# A nanobody against Paramecium ribosomal protein S7

The target is S7, a protein of the small (40S) ribosomal subunit of Paramecium.

Target sequence: MAANKFWKKTELSNLEQQVGVALTQIEQSLADAKNLKLSSVVDYTAKINAKKQVYLVYIPHPCLSVFNKVSSKLLPELEKRLKATILVVAKRTIESKWVKSHRSQTRPNSRTLTSVYDAILEDLVAPTFILGRRTRVRVDGTKFYRIFLDEQDKAELEPRLDAVKAVYKLLTTRDLEFEFRRDDVFYSKRGASKKVQRKQ

Starting nanobody: QVQLQESGGGLVQAGGSLRLSCAASGSDLSLNDSGWYRQAPGKQRELVAAIYRKGRTDYANSVKGRFTISRDNAANTVYLQMNSLKPEDTAVYYCNVIERLRGPRIPSYWGQGTQVTVSS

Predicted structure:
Amino acid sequence: MAANKFWKKTELSNLEQQVGVALTQIEQSLADAKNLKLSSVVDYTAKINAKKQVYLVYIPHPCLSVFNKVSSKLLPELEKRLKATILVVAKRTIESKWVKSHRSQTRPNSRTLTSVYDAILEDLVAPTFILGRRTRVRVDGTKFYRIFLDEQDKAELEPRLDAVKAVYKLLTTRDLEFEFRRDDVFYSKRGASKKVQRKQ
Amino acid sequence: QVQLQESGGGLVQAGGSLRLSCAASGSDLSLNDSGWYRQAPGKQRELVAAIYRKGRTDYANSVKGRFTISRDNAANTVYLQMNSLKPEDTAVYYCNVIERLRGPRIPSYWGQGTQVTVSS
Repeated sequence: MAANKFWKKTELSNLEQQVGVALTQIEQSLADAKNLKLSSVVDYTAKINAKKQVYLVYIPHPCLSVFNKVSSKLLPELEKRLKATILVVAKRTIESKWVKSHRSQTRPNSRTLTSVYDAILEDLVAPTFILGRRTRVRVDGTKFYRIFLDEQDKAELEPRLDAVKAVYKLLTTRDLEFEFRRDDVFYSKRGASKKVQRKQ
Repeated sequence: QVQLQESGGGLVQAGGSLRLSCAASGSDLSLNDSGWYRQAPGKQRELVAAIYRKGRTDYANSVKGRFTISRDNAANTVYLQMNSLKPEDTAVYYCNVIERLRGPRIPSYWGQGTQVTVSS
């Protein structure tokens, strides 16, 4: 049942029921999705004046690792069944600097505004990896963010980028520009794990 | 946890062929980038060939035209077909898998290595 896919047992919207049913159908052929739960679904189609339906799916933050594992297989199947662009973000809390200064406690870096906004973007472009970010200032003084994405994911991600940009603008007020780059990961320091497996 | 098991190494005469295999568990190779490195005694480990998750391949200049990297997603295994082997190809060959997970680091896993020895 669709209700079992949501961490709430309260009434689901019609859209949430449709997404829950679609997810239940997909997990029959994609077992790793069985552990994925949803928090809510919001229709962004009218909010961004999109030509194609755009749904924003919120997931509980503990489910983020499950989503990251399955997203490359799950998202195309969801989009096919729902005839919509499906965007996923994990729910997050932003803590103000006031909490840090008034409670004699360290604010986790993961709850700063910048960290939450960066994490939302990473959720929206999954499963690709953000290769880099640059802040740029236009001639008129306004800012935008150049986001470098892995060219290997271009075919899957490029059709979604207008929706990602529009939704991110509504969530964060930030303007994005995307560029695809080749990630030469076997030559790069960015992915430097130097651990070597030993013989068992 | 990700584990990589290389096989297919051994002793071969110059001009011969070998096919190395790297079977992965705990990681879906169709979602990750994979490569073969080699290390001869007293030398630094060097990249020999890479296959990216969407199928692009790269080769070291010294092996272009002789070696072919491929992946069987159903078997979750990466192969290195080595033809026209030369004594200079003698080395321990290591499988490397780079998981494409989001976050500040990209995990990298290595196999234990398989010896390839090419006699003249």

The site combines a loop carrying D183, V185 and F186, an acidic patch around D150 and D153, and a helix bearing E122 and D123. Numbering runs sequentially along each chain, without an antibody scheme. All structures and binding effects here are inferred by computation, not observed.

Each variant is compared with the working design, the best so far. Changed residues always belong to the binder.

## Around the three binding loops

After N to H at position 32, in CDR1, does predicted binding go down?

Result: No, it stays level. Neither side chain holds a steady contact with the target, which probably explains the tolerance.

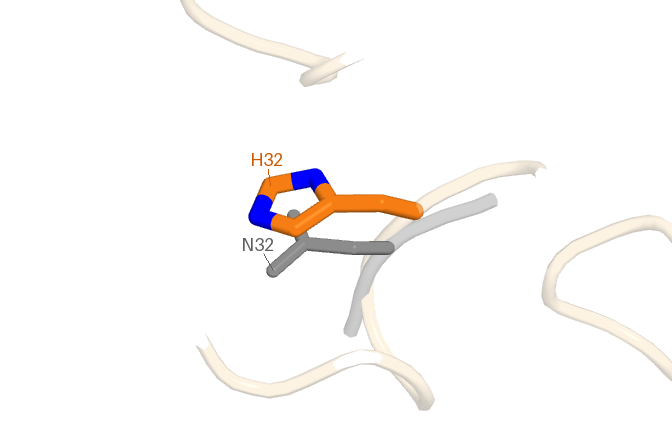
N to H at position 32, with the old side chain gray, the new one orange, and no target residue (blue in other close-ups) near enough to draw. Dashes in these pictures mark polar contacts in a single prediction; the discussion ignores those that don't recur across predictions.

Does I to W at position 106, in CDR3, leave binding intact?

Result: Yes, it is essentially untouched in the model. Isoleucine only grazes the target's V185 and R190, while tryptophan rests against both and L131. However, the pose shifts and the binder's R53 lets go of target Q152, so gains and losses may cancel.

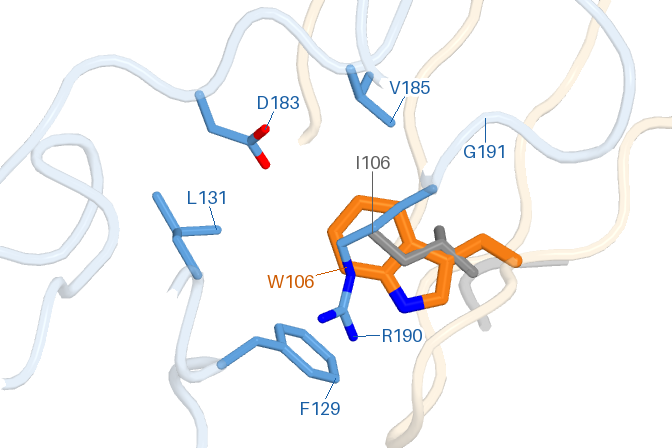
I to W at position 106, with target L131, V185 and R190.

What is the expected effect of Y to Q at position 52, in CDR2?

Result: It is expected to diminish binding. Tyrosine lies against the target's Q152 and F186, whereas glutamine keeps only Q152. A flat ring seems well suited to sitting beside that phenylalanine.

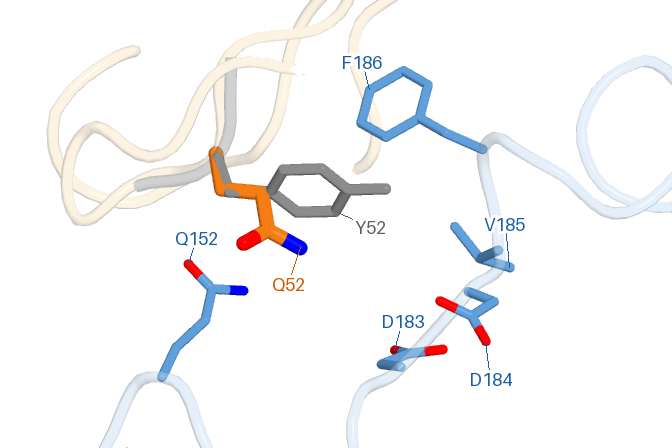
Y to Q at position 52, with target Q152, V185 and F186.

## The arginines of CDR3 and CDR2

After R to W at position 102, in CDR3, does predicted binding fall?

Result: Yes, sharply. Arginine forms a salt bridge with the target's D123 and leans on N68 and E122. With tryptophan, no reliable pose emerges; its broad, rigid rings may fit poorly here.

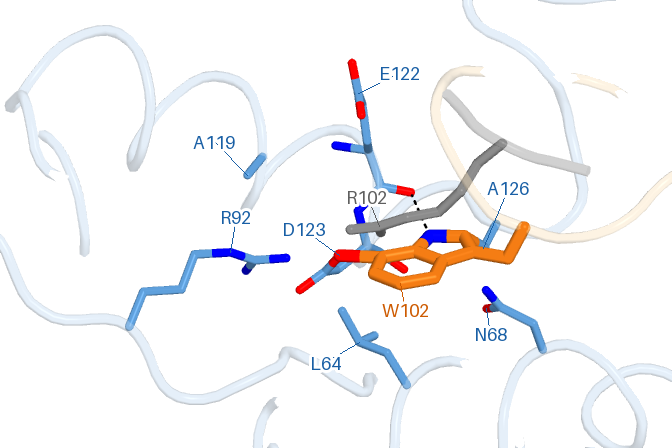
R to W at position 102, with target N68, E122 and D123.

Does the smaller R to S at position 102 preserve binding?

Result: No, it impairs predicted binding. Serine merely brushes the target's F129, and the contacts with N68, E122 and D123 vanish. It appears too short to reach them.

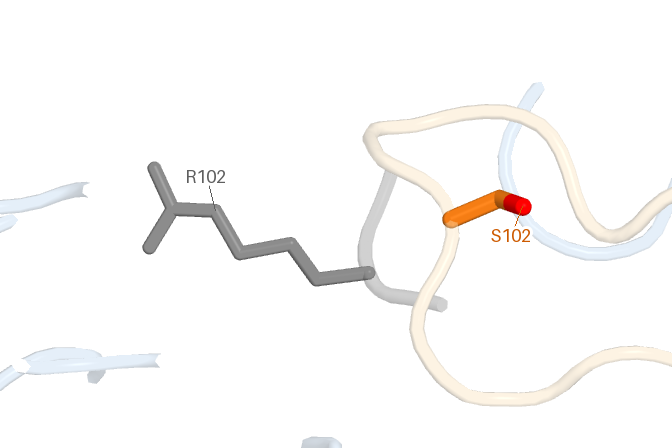
R to S at position 102, with the old binder laid onto the new pose and no target residue close enough to draw.

What should we expect from R to D at position 53, in CDR2?

Result: Binding is expected to diminish greatly. Arginine pairs with the target's D150 and D153, and the variant cannot be placed with confidence. Aspartate would put negative charge against an acidic patch, likely turning attraction into repulsion.

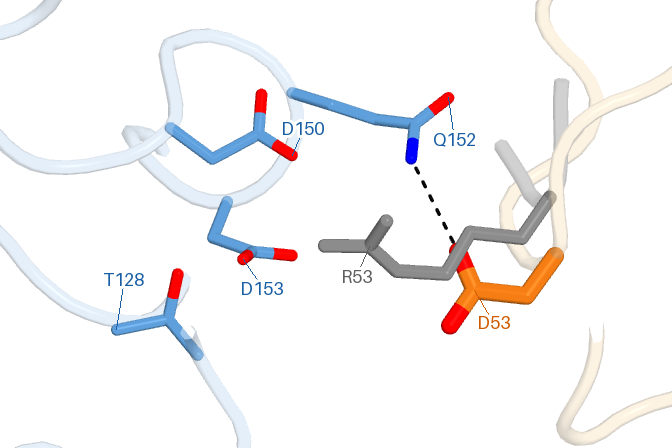
R to D at position 53, with target D150, Q152 and D153.

## The surfaces around the target's F186 loop

Take three CDR3 changes together: N to V at position 96, I to L at position 98 and S to E at position 108. Does predicted binding drop?

Result: No, it holds level. Leucine covers the target's V185 and F186 as isoleucine does, preserving a nonpolar contact. Position 96 gives up a faint touch on F186, and position 108 trades one on K195 for one on Q197.

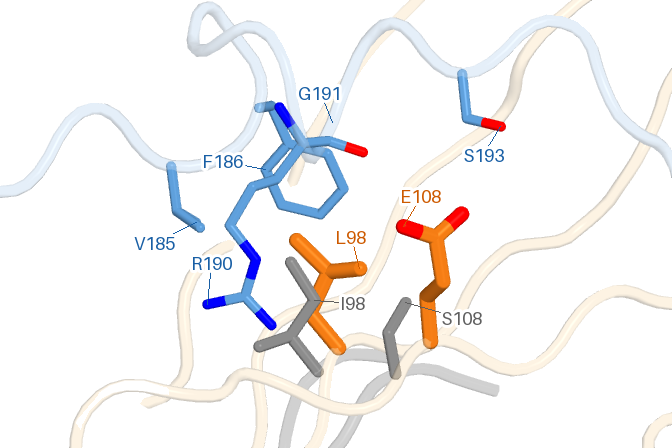
I to L at position 98 and S to E at position 108, with target V185, F186 and R190.

Does binding survive S to A at position 34, R to K at position 56 and R to D at position 102, one in each CDR?

Result: No, predicted binding is severely impaired, and no dependable pose remains. Before the changes, S34 skims the target's F186, R56 pairs with D184 and R102 with D123. Aspartate facing the acidic helix is a plausible cause, but this variant cannot separate the changes.

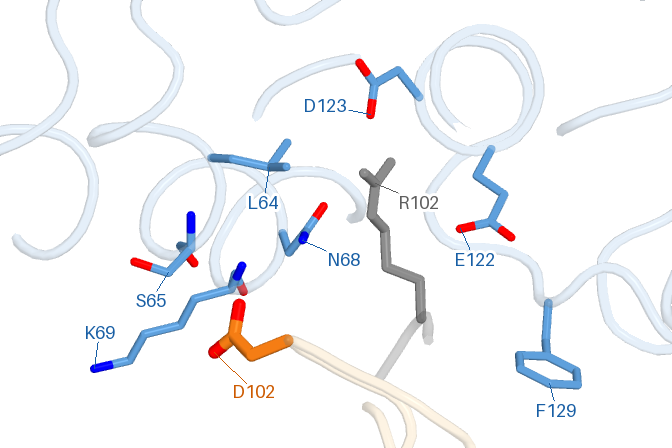
R to D at position 102, with the variant laid onto the earlier design's pose beside target N68, E122 and D123.

What is the expected effect of Y to K at position 52?

Result: Weaker binding is expected. Lysine keeps the contacts with target Q152 and F186 and adds a salt bridge to D183. Yet the pose moves, and the binder's R53 loses its bridge to D150. As glutamine also does worse, tyrosine's shape may matter more than an added charge pair.

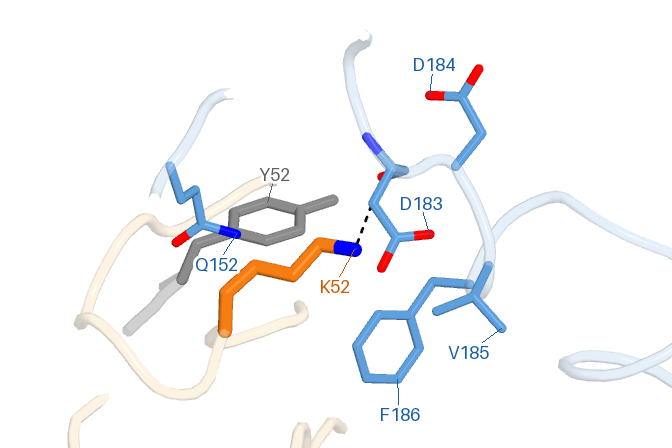
Y to K at position 52, with target Q152, D183 and F186.

## The middle of CDR3 and the end of CDR1

After P to M at position 104, in CDR3, does predicted binding go down?

Result: No, it goes up instead, and this becomes the working design. Proline has no lasting contact, but methionine settles against the target's I130, G132 and R133. The backbone of the binder's G103 also gains a hydrogen bond to target E122. A long, flexible, nonpolar side chain apparently reaches unused surface, and removing proline may free the loop to adjust.

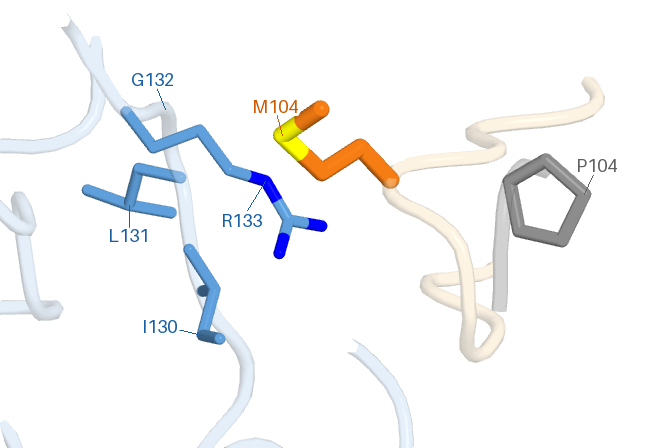
P to M at position 104, with target I130, G132 and R133.

Does D to N at position 33, in CDR1, leave binding intact?

Result: Yes, and predicted binding improves greatly, so this change joins M104 in the working design. Aspartate touches the target's F186 but sits near the like-charged D183. Asparagine, similar in size and neutral, nestles against V185 and F186. The binder's Y52 and R56 now engage D183, and its D58 hydrogen-bonds to target Y187. Relieving repulsion probably lets this whole region fit more closely.

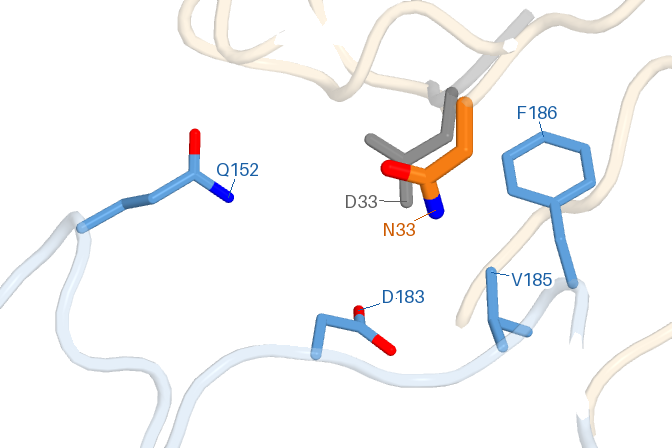
D to N at position 33, with target D183, V185 and F186.

## The acidic patch and the flanks of the interface

What is the expected effect of K to Q at position 54, in CDR2?

Result: It is expected to reduce binding. Lysine forms salt bridges with the target's D153 and E156; glutamine substitutes hydrogen bonds to D150, Q152 and D153. The pose shifts, and the binder's R53 loses target D150. In this setting, neutral bonds seem not to repay the lost charge pairs.

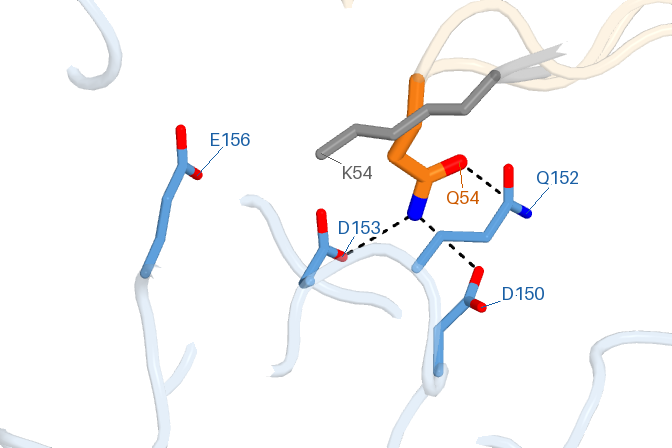
K to Q at position 54, with target D150, Q152, D153 and E156.

After S to E at position 34, in CDR1, does predicted binding decline?

Result: Yes, it does. Both side chains only graze the target's F186, though the binder's I106 loses its contact with R190. Extra negative charge near this partly acidic loop may be unwelcome, but the contacts do not settle the cause.

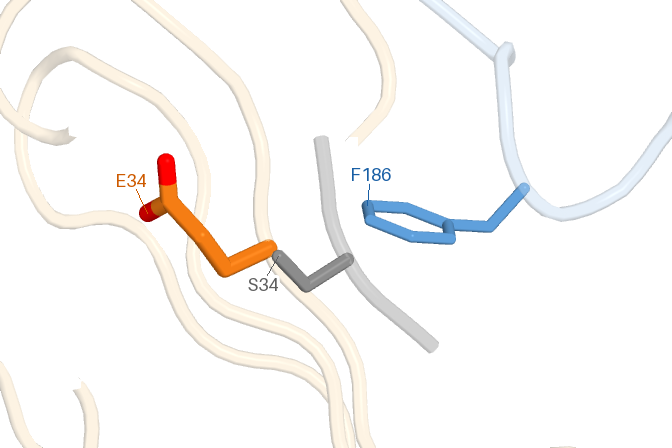
S to E at position 34, with target F186.

Does Y to T at position 109, at the end of CDR3, preserve binding?

Result: No, predicted binding suffers heavily. Tyrosine makes only glancing contact with the target's R198 and Q200, and threonine makes no steady contact. The pose shifts, pulling the binder's N33 and Y37 out of their packing against target F186. The ring may support CDR3's shape, a role that target contacts would not reveal.

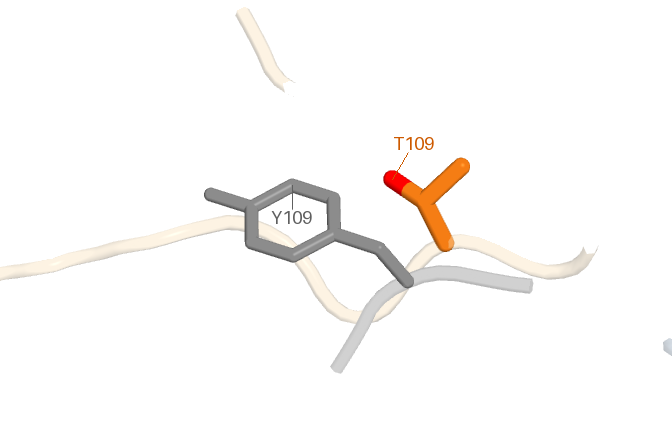
Y to T at position 109, with the old binder laid onto the new pose and no target residue within drawing range.

What should we expect from K to Q at position 54 combined with two CDR3 changes, I to T at position 106 and P to A at position 107?

Result: Enhanced binding is expected, and all three enter the working design. Q54 again trades salt bridges for hydrogen bonds to target D150 and D153, while the binder's R53 gains one to the backbone of target P127. T106 gives up isoleucine's packing on R190, and A107 loses proline's faint contacts with R198 and Q200.

Since Q54 alone does worse, the gain seems to need one or both CDR3 changes. They may let the loop relax, though their own contacts offer no explanation.

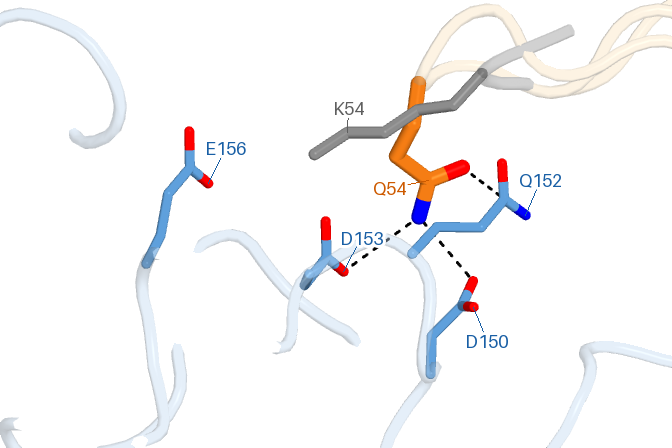
K to Q at position 54, with target D150, Q152 and D153.

## The charged side chains of CDR3

After R to Y at position 102, does predicted binding go down?

Result: No, it stays level, and the working design keeps arginine. Tyrosine replaces the salt bridge to target D123 with a hydrogen bond and lies against A119, E122 and F129. It also removes a positive charge near the target's R92. Alongside the serine and tryptophan variants, made on an earlier design, this suggests that reach and a well-placed polar tip matter more than charge itself.

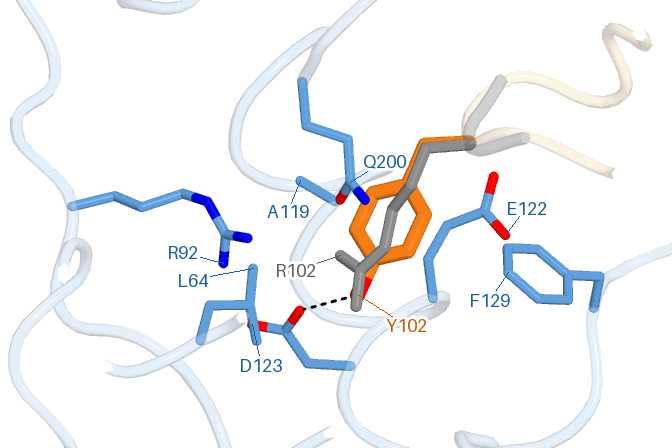
R to Y at position 102, with target A119, E122, D123 and F129.

Does R to K at position 100 leave binding intact?

Result: Yes, the prediction is essentially unchanged, and arginine stays. Lysine retains the target's F129, V185 and D183 but loses L131 and D184. A long, positive side chain reaching D183 appears sufficient.

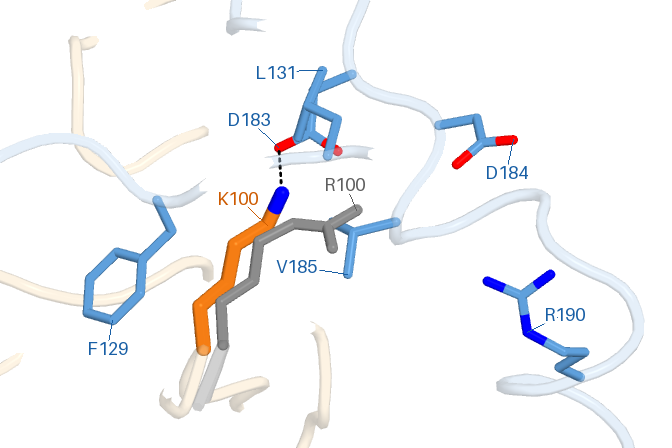
R to K at position 100, with target F129, D183, D184 and V185.

## The whole interface

The best design carries N33, Q54, M104, T106 and A107. Its predicted binding is far better than the starting nanobody's, and its interface is modelled with confidence.

Final sequence: QVQLQESGGGLVQAGGSLRLSCAASGSDLSLNNSGWYRQAPGKQRELVAAIYRQGRTDYANSVKGRFTISRDNAANTVYLQMNSLKPEDTAVYYCNVIERLRGMRTASYWGQGTQVTVSS

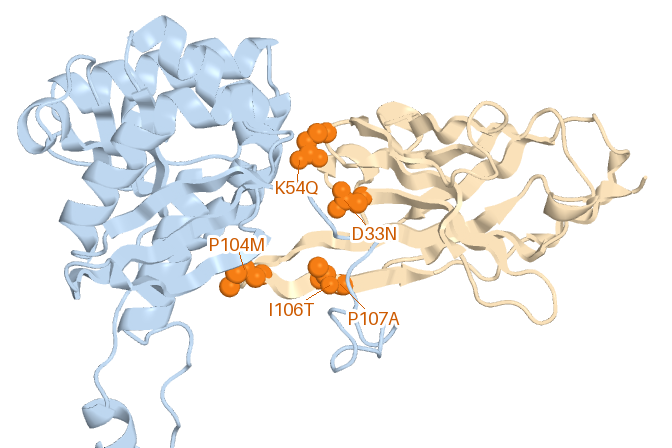
The final complex, with the target pale blue, the binder pale orange and side chains that differ from the start as orange spheres.

The predictions favor surrounding the target's V185 and F186 with uncharged binder residues: asparagine at 33, tyrosine at 52, and isoleucine or leucine at 98, backed by L47 and A50. They also favor methionine at 104, against the target's I130 to R133.

The target's acidic groups call for long binder side chains: arginine at 53 for D153, arginine or lysine at 100 for D183, and arginine or tyrosine at 102 for D123. Glutamine at 54 is favored only in the company of the changes at 106 and 107.

The predictions argue against acidic residues at binder positions 33, 34 and 53, and probably 102, where serine and tryptophan also fare poorly. They likewise favor keeping the tyrosines at 52 and 109, even though the latter hardly meets the target.